Interviewer: The target is the DUF2087 domain-containing protein from Leuconostoc.

Target sequence: MQKKQIMEYLSTKFAKDIVYDEQDVNLILRKWSSYSDYPMLRRFLVDLGFLNRDRYGKEYWLTEKKETNN

Starting binder: SKFLRKKLKTLRSMRSTVQSQMQFVMSLLQTVAAKIAKAGGKEKRRLEKIEQSLFKIYLKLMIKGDYIDEEIDAVEIALGGPPSSSASANNQ

Folding the sequences together gives this model.
Amino acid sequence: MQKKQIMEYLSTKFAKDIVYDEQDVNLILRKWSSYSDYPMLRRFLVDLGFLNRDRYGKEYWLTEKKETNN
Amino acid sequence: SKFLRKKLKTLRSMRSTVQSQMQFVMSLLQTVAAKIAKAGGKEKRRLEKIEQSLFKIYLKLMIKGDYIDEEIDAVEIALGGPPSSSASANNQ
Repeated sequence: MQKKQIMEYLSTKFAKDIVYDEQDVNLILRKWSSYSDYPMLRRFLVDLGFLNRDRYGKEYWLTEKKETNN
Repeated sequence: SKFLRKKLKTLRSMRSTVQSQMQFVMSLLQTVAAKIAKAGGKEKRRLEKIEQSLFKIYLKLMIKGDYIDEEIDAVEIALGGPPSSSASANNQ
């Protein structure tokens, strides 16, 4: 629960309808991480469903939330 | 064994402290986020750095808590052999 809450908070730092490459994602996450924690944050965001990534790990984008009733 | 039970009690106390610290830091983070929504200019940039610092502190606490949970699981297994430390499923 607490991991999901804090990762959801972190997901708000990404813009909707933008496709990021991995370096762009890392650049954002470095602001929110100490030392080399950003790969862990990226993995958590993907594993918890806040970010999607393509099969090859080249492109990332925010998951569209169902509660928006769209 | 008595030594492992004492260690378990200490680990559980440490875990409870980490949880309280996480709750406190989360409340600070939420407060700062609300101030950022109303701030502009130099004050907003200052608050955003505080926000980033609080987030990093929360992450360190979360990781510390996870590590303590792993140690608790190991001690419970050692005390019970097979997981009666299904308490390591840790509903508490």

Designer: Every structure and binding outcome here comes from computation rather than experiment.

Interviewer: The first mutant changes binder Gln52 to Met and Tyr58 to Lys. In helix 2, Gln52 rests against target Lys31 and Trp32, and Tyr58 against target Ile6. Before I order it, does it hurt binding?

Designer: Yes, predicted binding suffers badly, and no reliable complex emerges. A charge beside the greasy Ile6 may be costly, though either substitution could be responsible.

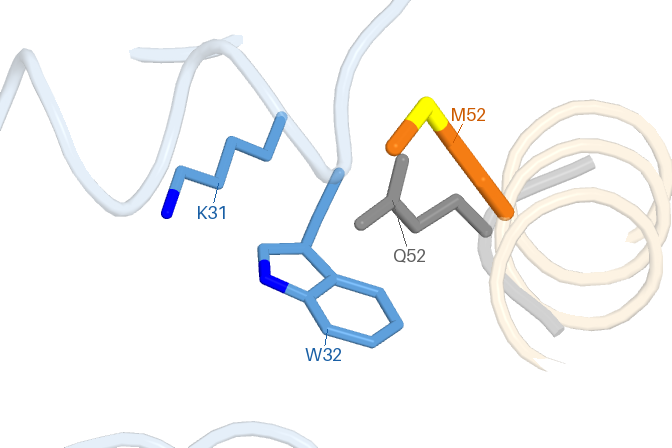
Gln52 to Met, overlaid on the parent's pose near target Lys31 and Trp32, with the old side chain gray, the new orange and target residues blue. In every panel, a dashed line is a polar contact in that particular model; some don't hold up in repeat predictions, and the text doesn't count them.

Interviewer: Should Leu29 to Ser with Glu51 to Asp count as a gain? Leu29, in helix 1, touches target Tyr9. Glu51 hydrogen-bonds to that tyrosine, touches target Trp32 and forms a salt bridge with target Lys13.

Designer: No, it is a large predicted loss, with no dependable pose. Aspartate keeps the charge but may fall short of its partners, and serine offers Tyr9 little surface.

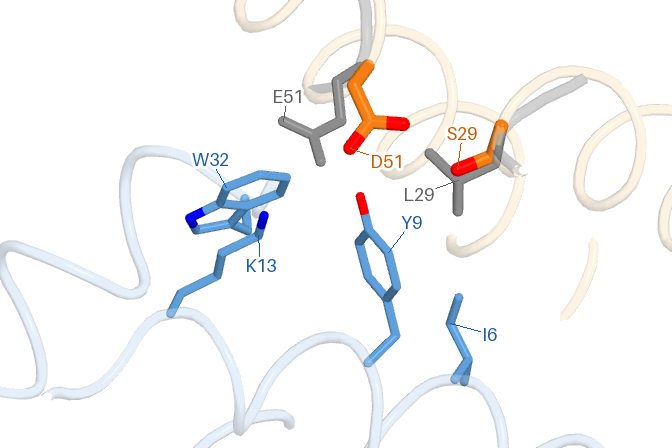
Glu51 to Asp and Leu29 to Ser, overlaid on the parent's pose near target Tyr9, Lys13 and Trp32.

Interviewer: In helix 1, Gln19 hydrogen-bonds to target Gln2, and Gln30 grazes target Gln5. Would Gln19 to Leu with Gln30 to Tyr hurt?

Designer: No, it should help, and this becomes the parent. Leu19 meets target Met1, Tyr30 lies against target Tyr9, and binder Tyr58 gains a hydrogen bond to the backbone of target Gln2. Added nonpolar contact plausibly explains it, though neither substitution is isolated.

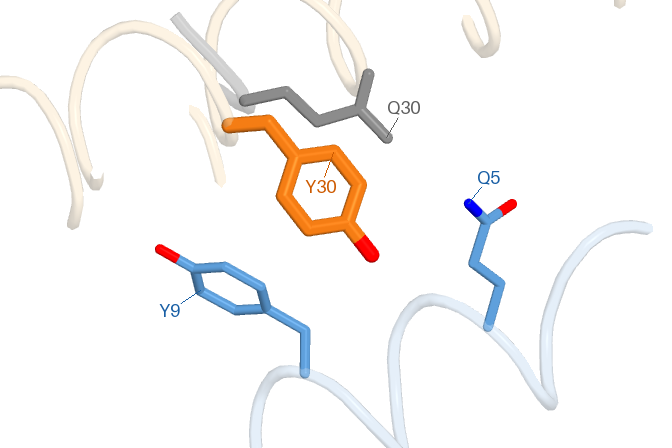
Gln30 to Tyr, with target Gln5 and Tyr9.

Interviewer: Binder Phe55 nestles among target Ile6, Tyr9, Leu10, Trp32 and Leu41, while Lys56 lies along target Trp32 and Ser33. Is there a cost to Phe55 to Ile with Lys56 to Ser?

Designer: Yes, a heavy one in the prediction. Ile55 keeps most neighbors but trades Leu41 for Ser33, and Ser56 only brushes target Ser33 and Ser34. The smaller side chains probably fill this surface less well.

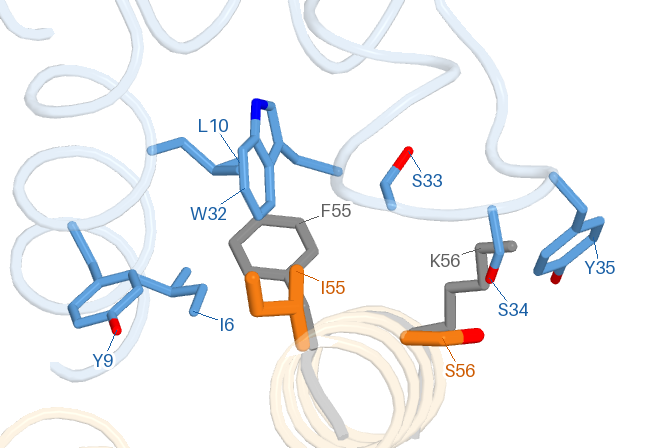
Phe55 to Ile and Lys56 to Ser, with target Ile6, Tyr9, Leu10, Trp32 and Ser33.

Interviewer: Is Glu51 to Gln with Lys56 to Arg a gain? Both original residues touch target Trp32, and Glu51 also holds target Tyr9 and Lys13.

Designer: No, modelled binding falls sharply, and the binder's placement is uncertain. Glutamine cannot make the salt bridge, a likely cost, though the bulkier arginine may contribute.

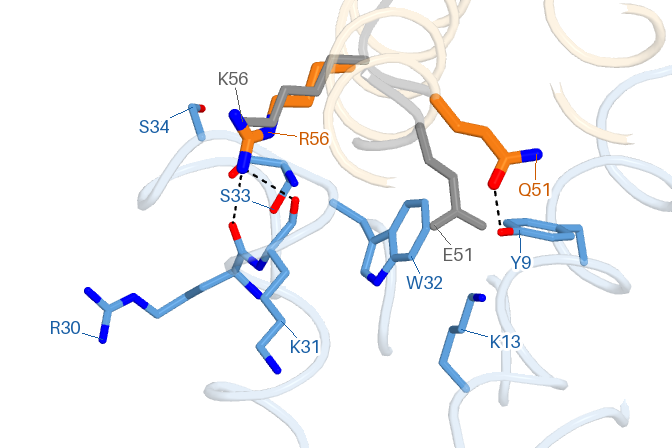
Lys56 to Arg and Glu51 to Gln, with target Tyr9, Lys13, Trp32 and Ser33.

Interviewer: Met22 contacts target Met1 and Gln2, and Leu29 contacts target Tyr9. Would Met22 to Ile with Leu29 to Phe weaken the hold?

Designer: Yes, it is predicted to hurt greatly, leaving no trustworthy pose. Both remain hydrophobic, so shape may be the problem: isoleucine branches near the backbone, and phenylalanine could crowd Tyr9.

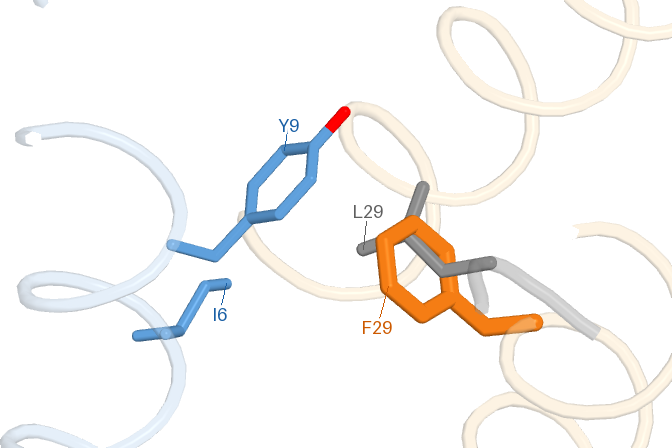
Leu29 to Phe, with target Ile6 and Tyr9.

Interviewer: What about ordering Glu51 to Asp with Phe55 to Tyr? Glu51 pairs with target Lys13, and Phe55 occupies the patch around target Leu10.

Designer: Expected binding suffers severely, without a convincing complex. Tyrosine may push a hydroxyl into nonpolar surroundings, but the shorter acid also appears in an earlier loss and could suffice.

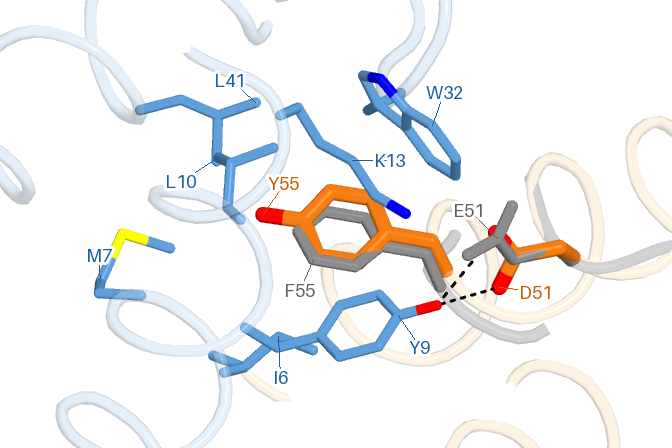
Phe55 to Tyr and Glu51 to Asp, with target Ile6, Tyr9, Leu10, Lys13 and Trp32.

Interviewer: Met26 covers target Gln5 and Ile6, and Leu59 touches target Leu41. Does Met26 to Leu with Leu59 to Ala gain binding?

Designer: No, the prediction is far worse. Leu26 keeps Gln5 but loses Ile6, and Ala59 has no lasting contact. Binder Leu19 and Leu29 pick up interactions, which apparently cannot replace the lost hydrophobic packing.

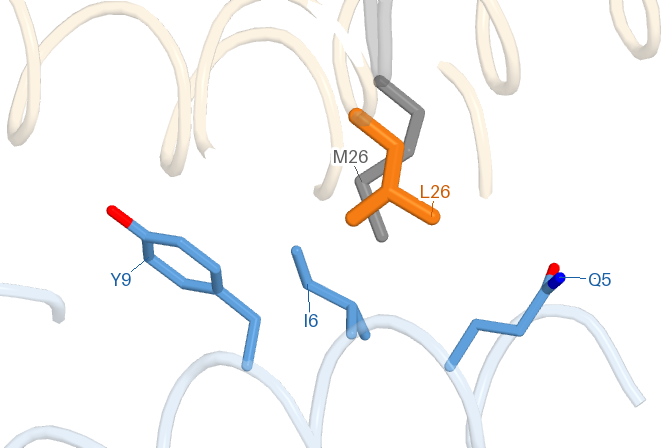
Met26 to Leu, with target Gln5, Ile6 and Tyr9.

Interviewer: Would Met26 to Ser with Phe55 to Met hurt? Both original side chains touch target Ile6.

Designer: Yes, predicted binding collapses, and no pose is credible. Serine is probably too small to cover Ile6, and flexible methionine may be a poor replacement for a flat ring.

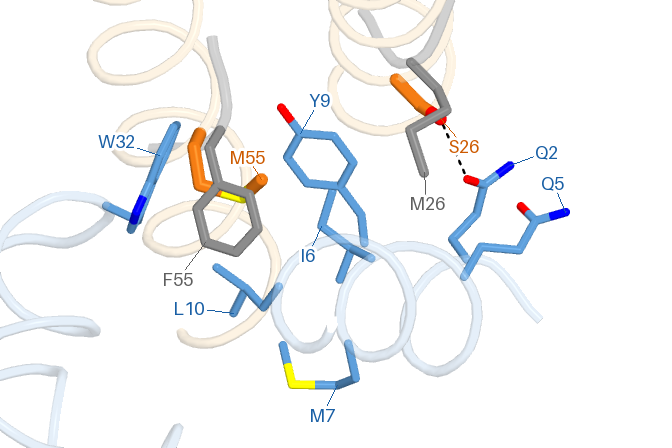
Phe55 to Met and Met26 to Ser, with target Gln5, Ile6, Tyr9, Leu10 and Trp32.

Interviewer: Met22 sits against target Met1 and Gln2, while Tyr58 bonds to the Gln2 backbone and touches target Ile6. Do I lose anything with Met22 to Phe and Tyr58 to Arg?

Designer: Yes, a great deal of computed binding, with no settled pose. Like lysine, arginine puts a charge beside Ile6, although the rigid Phe22 could also interfere.

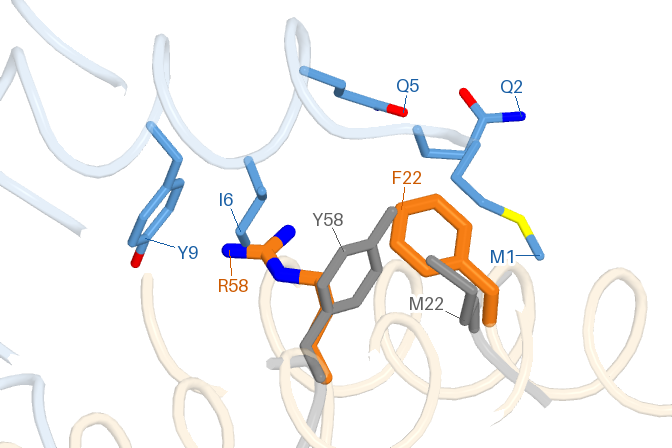
Tyr58 to Arg and Met22 to Phe, overlaid on the parent's pose near target Met1, Gln2 and Ile6.

Interviewer: Should Tyr30 to Ile with Lys56 to Ser be considered a gain? Tyr30 contacts target Tyr9, and Lys56 target Trp32 and Ser33.

Designer: No, it is a steep predicted loss. Ile30 makes no stable contact, and Ser56 swaps its packing for a hydrogen bond to target Ser34. That bond seems small compensation for leaving the target's aromatic rings less covered.

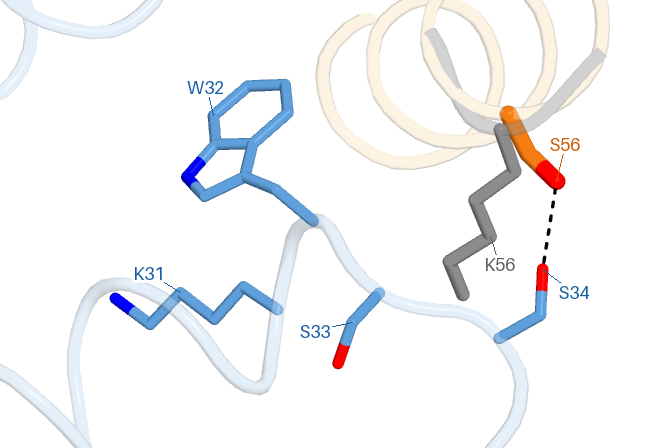
Lys56 to Ser, with target Trp32, Ser33 and Ser34.

Interviewer: Would Tyr58 to Val with Ser88 to Ala hurt? Tyr58 engages target Gln2 and Ile6, while Ser88, in helix 3, has no lasting target contact.

Designer: No, it should help, and it becomes the new parent. Val58 gives up the hydrogen bond but keeps Ile6. Binder Tyr30 now bonds to target Gln5, and binder Leu59 reaches target Ser33 and Met40. A compact hydrophobe may let the helices settle better. Ala88 still makes no steady contact, but I cannot exclude an indirect effect.

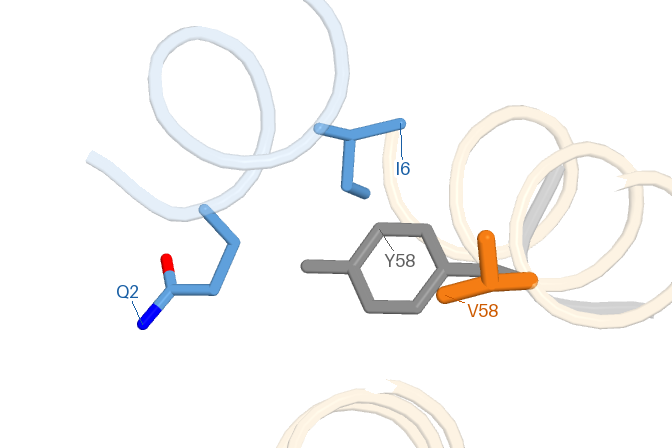
Tyr58 to Val, with target Gln2 and Ile6.

Interviewer: Ala33, in binder helix 1, skims target Tyr9, and Tyr67, in helix 2, has no regular partner. Is there harm in ordering Ala33 to Arg with Tyr67 to Gly?

Designer: No, the prediction is essentially neutral, so the parent stays. Arg33 leans on Tyr9, Gly67 remains unengaged, and binder Leu59 loses target Met40. These positions may be peripheral, or the effects may cancel.

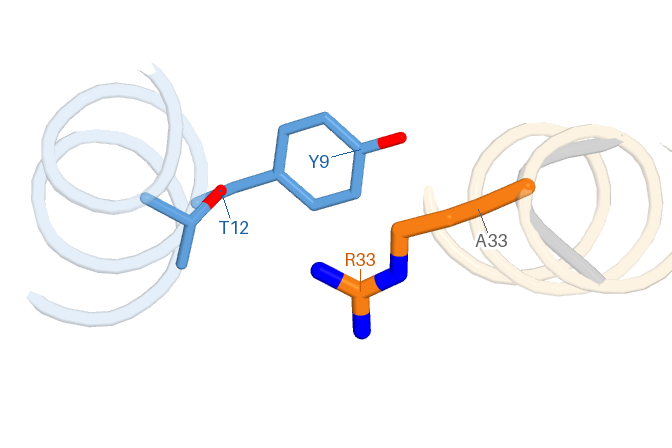
Ala33 to Arg, with target Tyr9 and Thr12.

Interviewer: Gln23 just reaches target Gln2, and Phe55 contacts target Ile6, Tyr9, Leu10 and Trp32. Is Gln23 to Asn with Phe55 to Glu a gain?

Designer: No, modelled binding drops drastically, with no reliable pose. Burying an acid in that hydrophobic patch is the likelier cause.

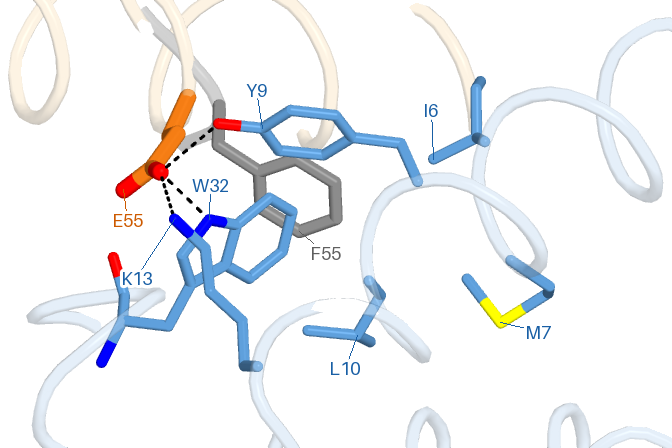
Phe55 to Glu, with target Ile6, Tyr9, Leu10 and Trp32.

Interviewer: Leu19 has no steady contact in this parent, and Lys56 still lines target Trp32 and Ser33. Would Leu19 to Met with Lys56 to Glu hurt?

Designer: Yes, it is predicted to hurt, though less severely. Met19 touches target Gln2 and Glu56 bonds to the backbone of target Ser34, but binder Leu59 loses target Met40. Lysine's packing on Trp32 is also gone, which may outweigh the new bond.

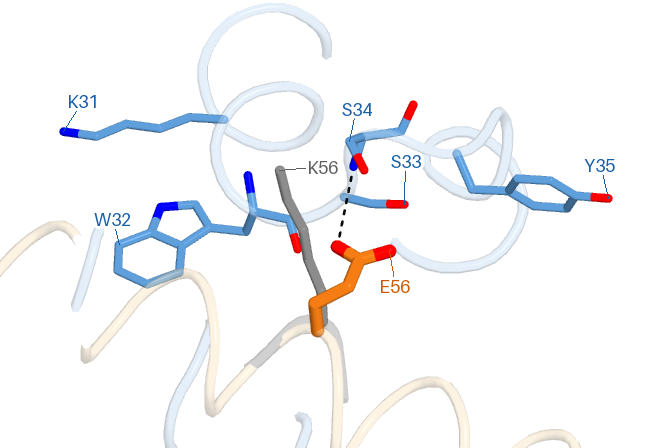
Lys56 to Glu, with target Trp32, Ser33 and Ser34.

Interviewer: Leu19 is unengaged, and binder Ala33 grazes target Tyr9. Does binding suffer with Leu19 to Glu and Ala33 to Leu?

Designer: Yes, markedly, in the prediction. Glu19 hardly reaches target Gln2. Leu33 meets Tyr9 and binder Ile63 gains target Asp37, but binder Met26 and Tyr30 lose their packing on Tyr9, and Met26 also leaves target Gln5. Helix 1 may shift, though bulk alone is a weak explanation, since arginine is tolerated at 33.

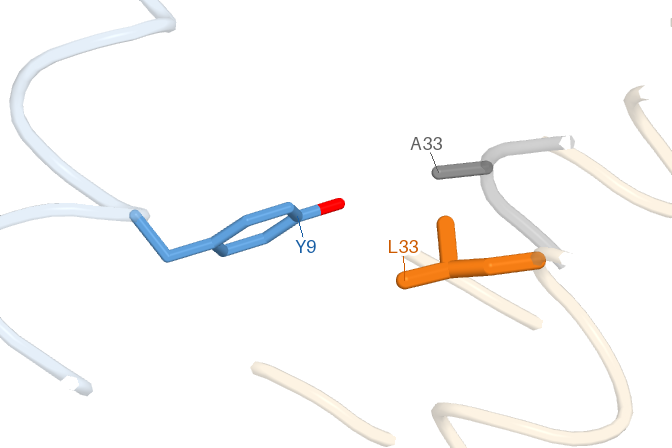
Ala33 to Leu, with target Tyr9.

Interviewer: Does Gln23 to Tyr with Glu51 to Met gain binding? Gln23 brushes target Gln2, and Glu51 engages target Tyr9, Lys13 and Trp32.

Designer: No, it is a large computed loss. Tyr23 hydrogen-bonds to Gln2 and binder Lys60 pairs with target Asp37, while several helix 1 contacts disappear. Met51 retains the packing but loses the hydrogen bond and salt bridge, suggesting that those polar links matter.

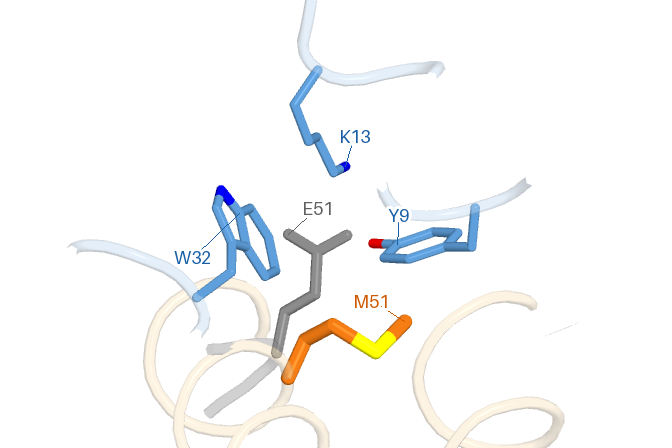
Glu51 to Met, with target Tyr9, Lys13 and Trp32.

Interviewer: Which design comes out best?

Designer: The one carrying Gln19 to Leu, Gln30 to Tyr, Tyr58 to Val and Ser88 to Ala. Its modelled interface is confident, and its predicted binding far exceeds the start's.

Final binder: SKFLRKKLKTLRSMRSTVLSQMQFVMSLLYTVAAKIAKAGGKEKRRLEKIEQSLFKIVLKLMIKGDYIDEEIDAVEIALGGPPSSSAAANNQ

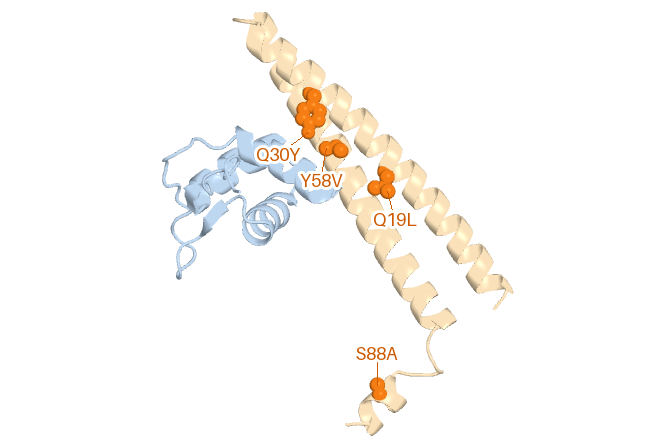
The final complex, with the target pale blue, the binder pale orange and the substituted side chains as orange spheres.

Interviewer: What does this target want from a binder?

Designer: The predictions favor a hydrophobic face on helix 2: Phe55 among target Ile6, Tyr9, Leu10 and Trp32, a compact Val58 on Ile6, and Leu59, Met62 and Ile63 covering the area around target Met40, Leu41 and Phe44. From helix 1, they favor Met26, Leu29 and Tyr30 around target Tyr9, with Met22 by target Gln2.

At the edges, they favor a full-length acid at binder position 51 for target Tyr9 and Lys13, and Lys56 along target Trp32. Binder Asp66 also pairs with target Lys3, though no mutant probes it.

They disfavor charges at 55 or 58, any tested replacement of Glu51 or Phe55, shrinking 26, 29 or 59, and trading the packing at 56 for a hydrogen bond. Because the substitutions come in pairs, each of these preferences is an inference.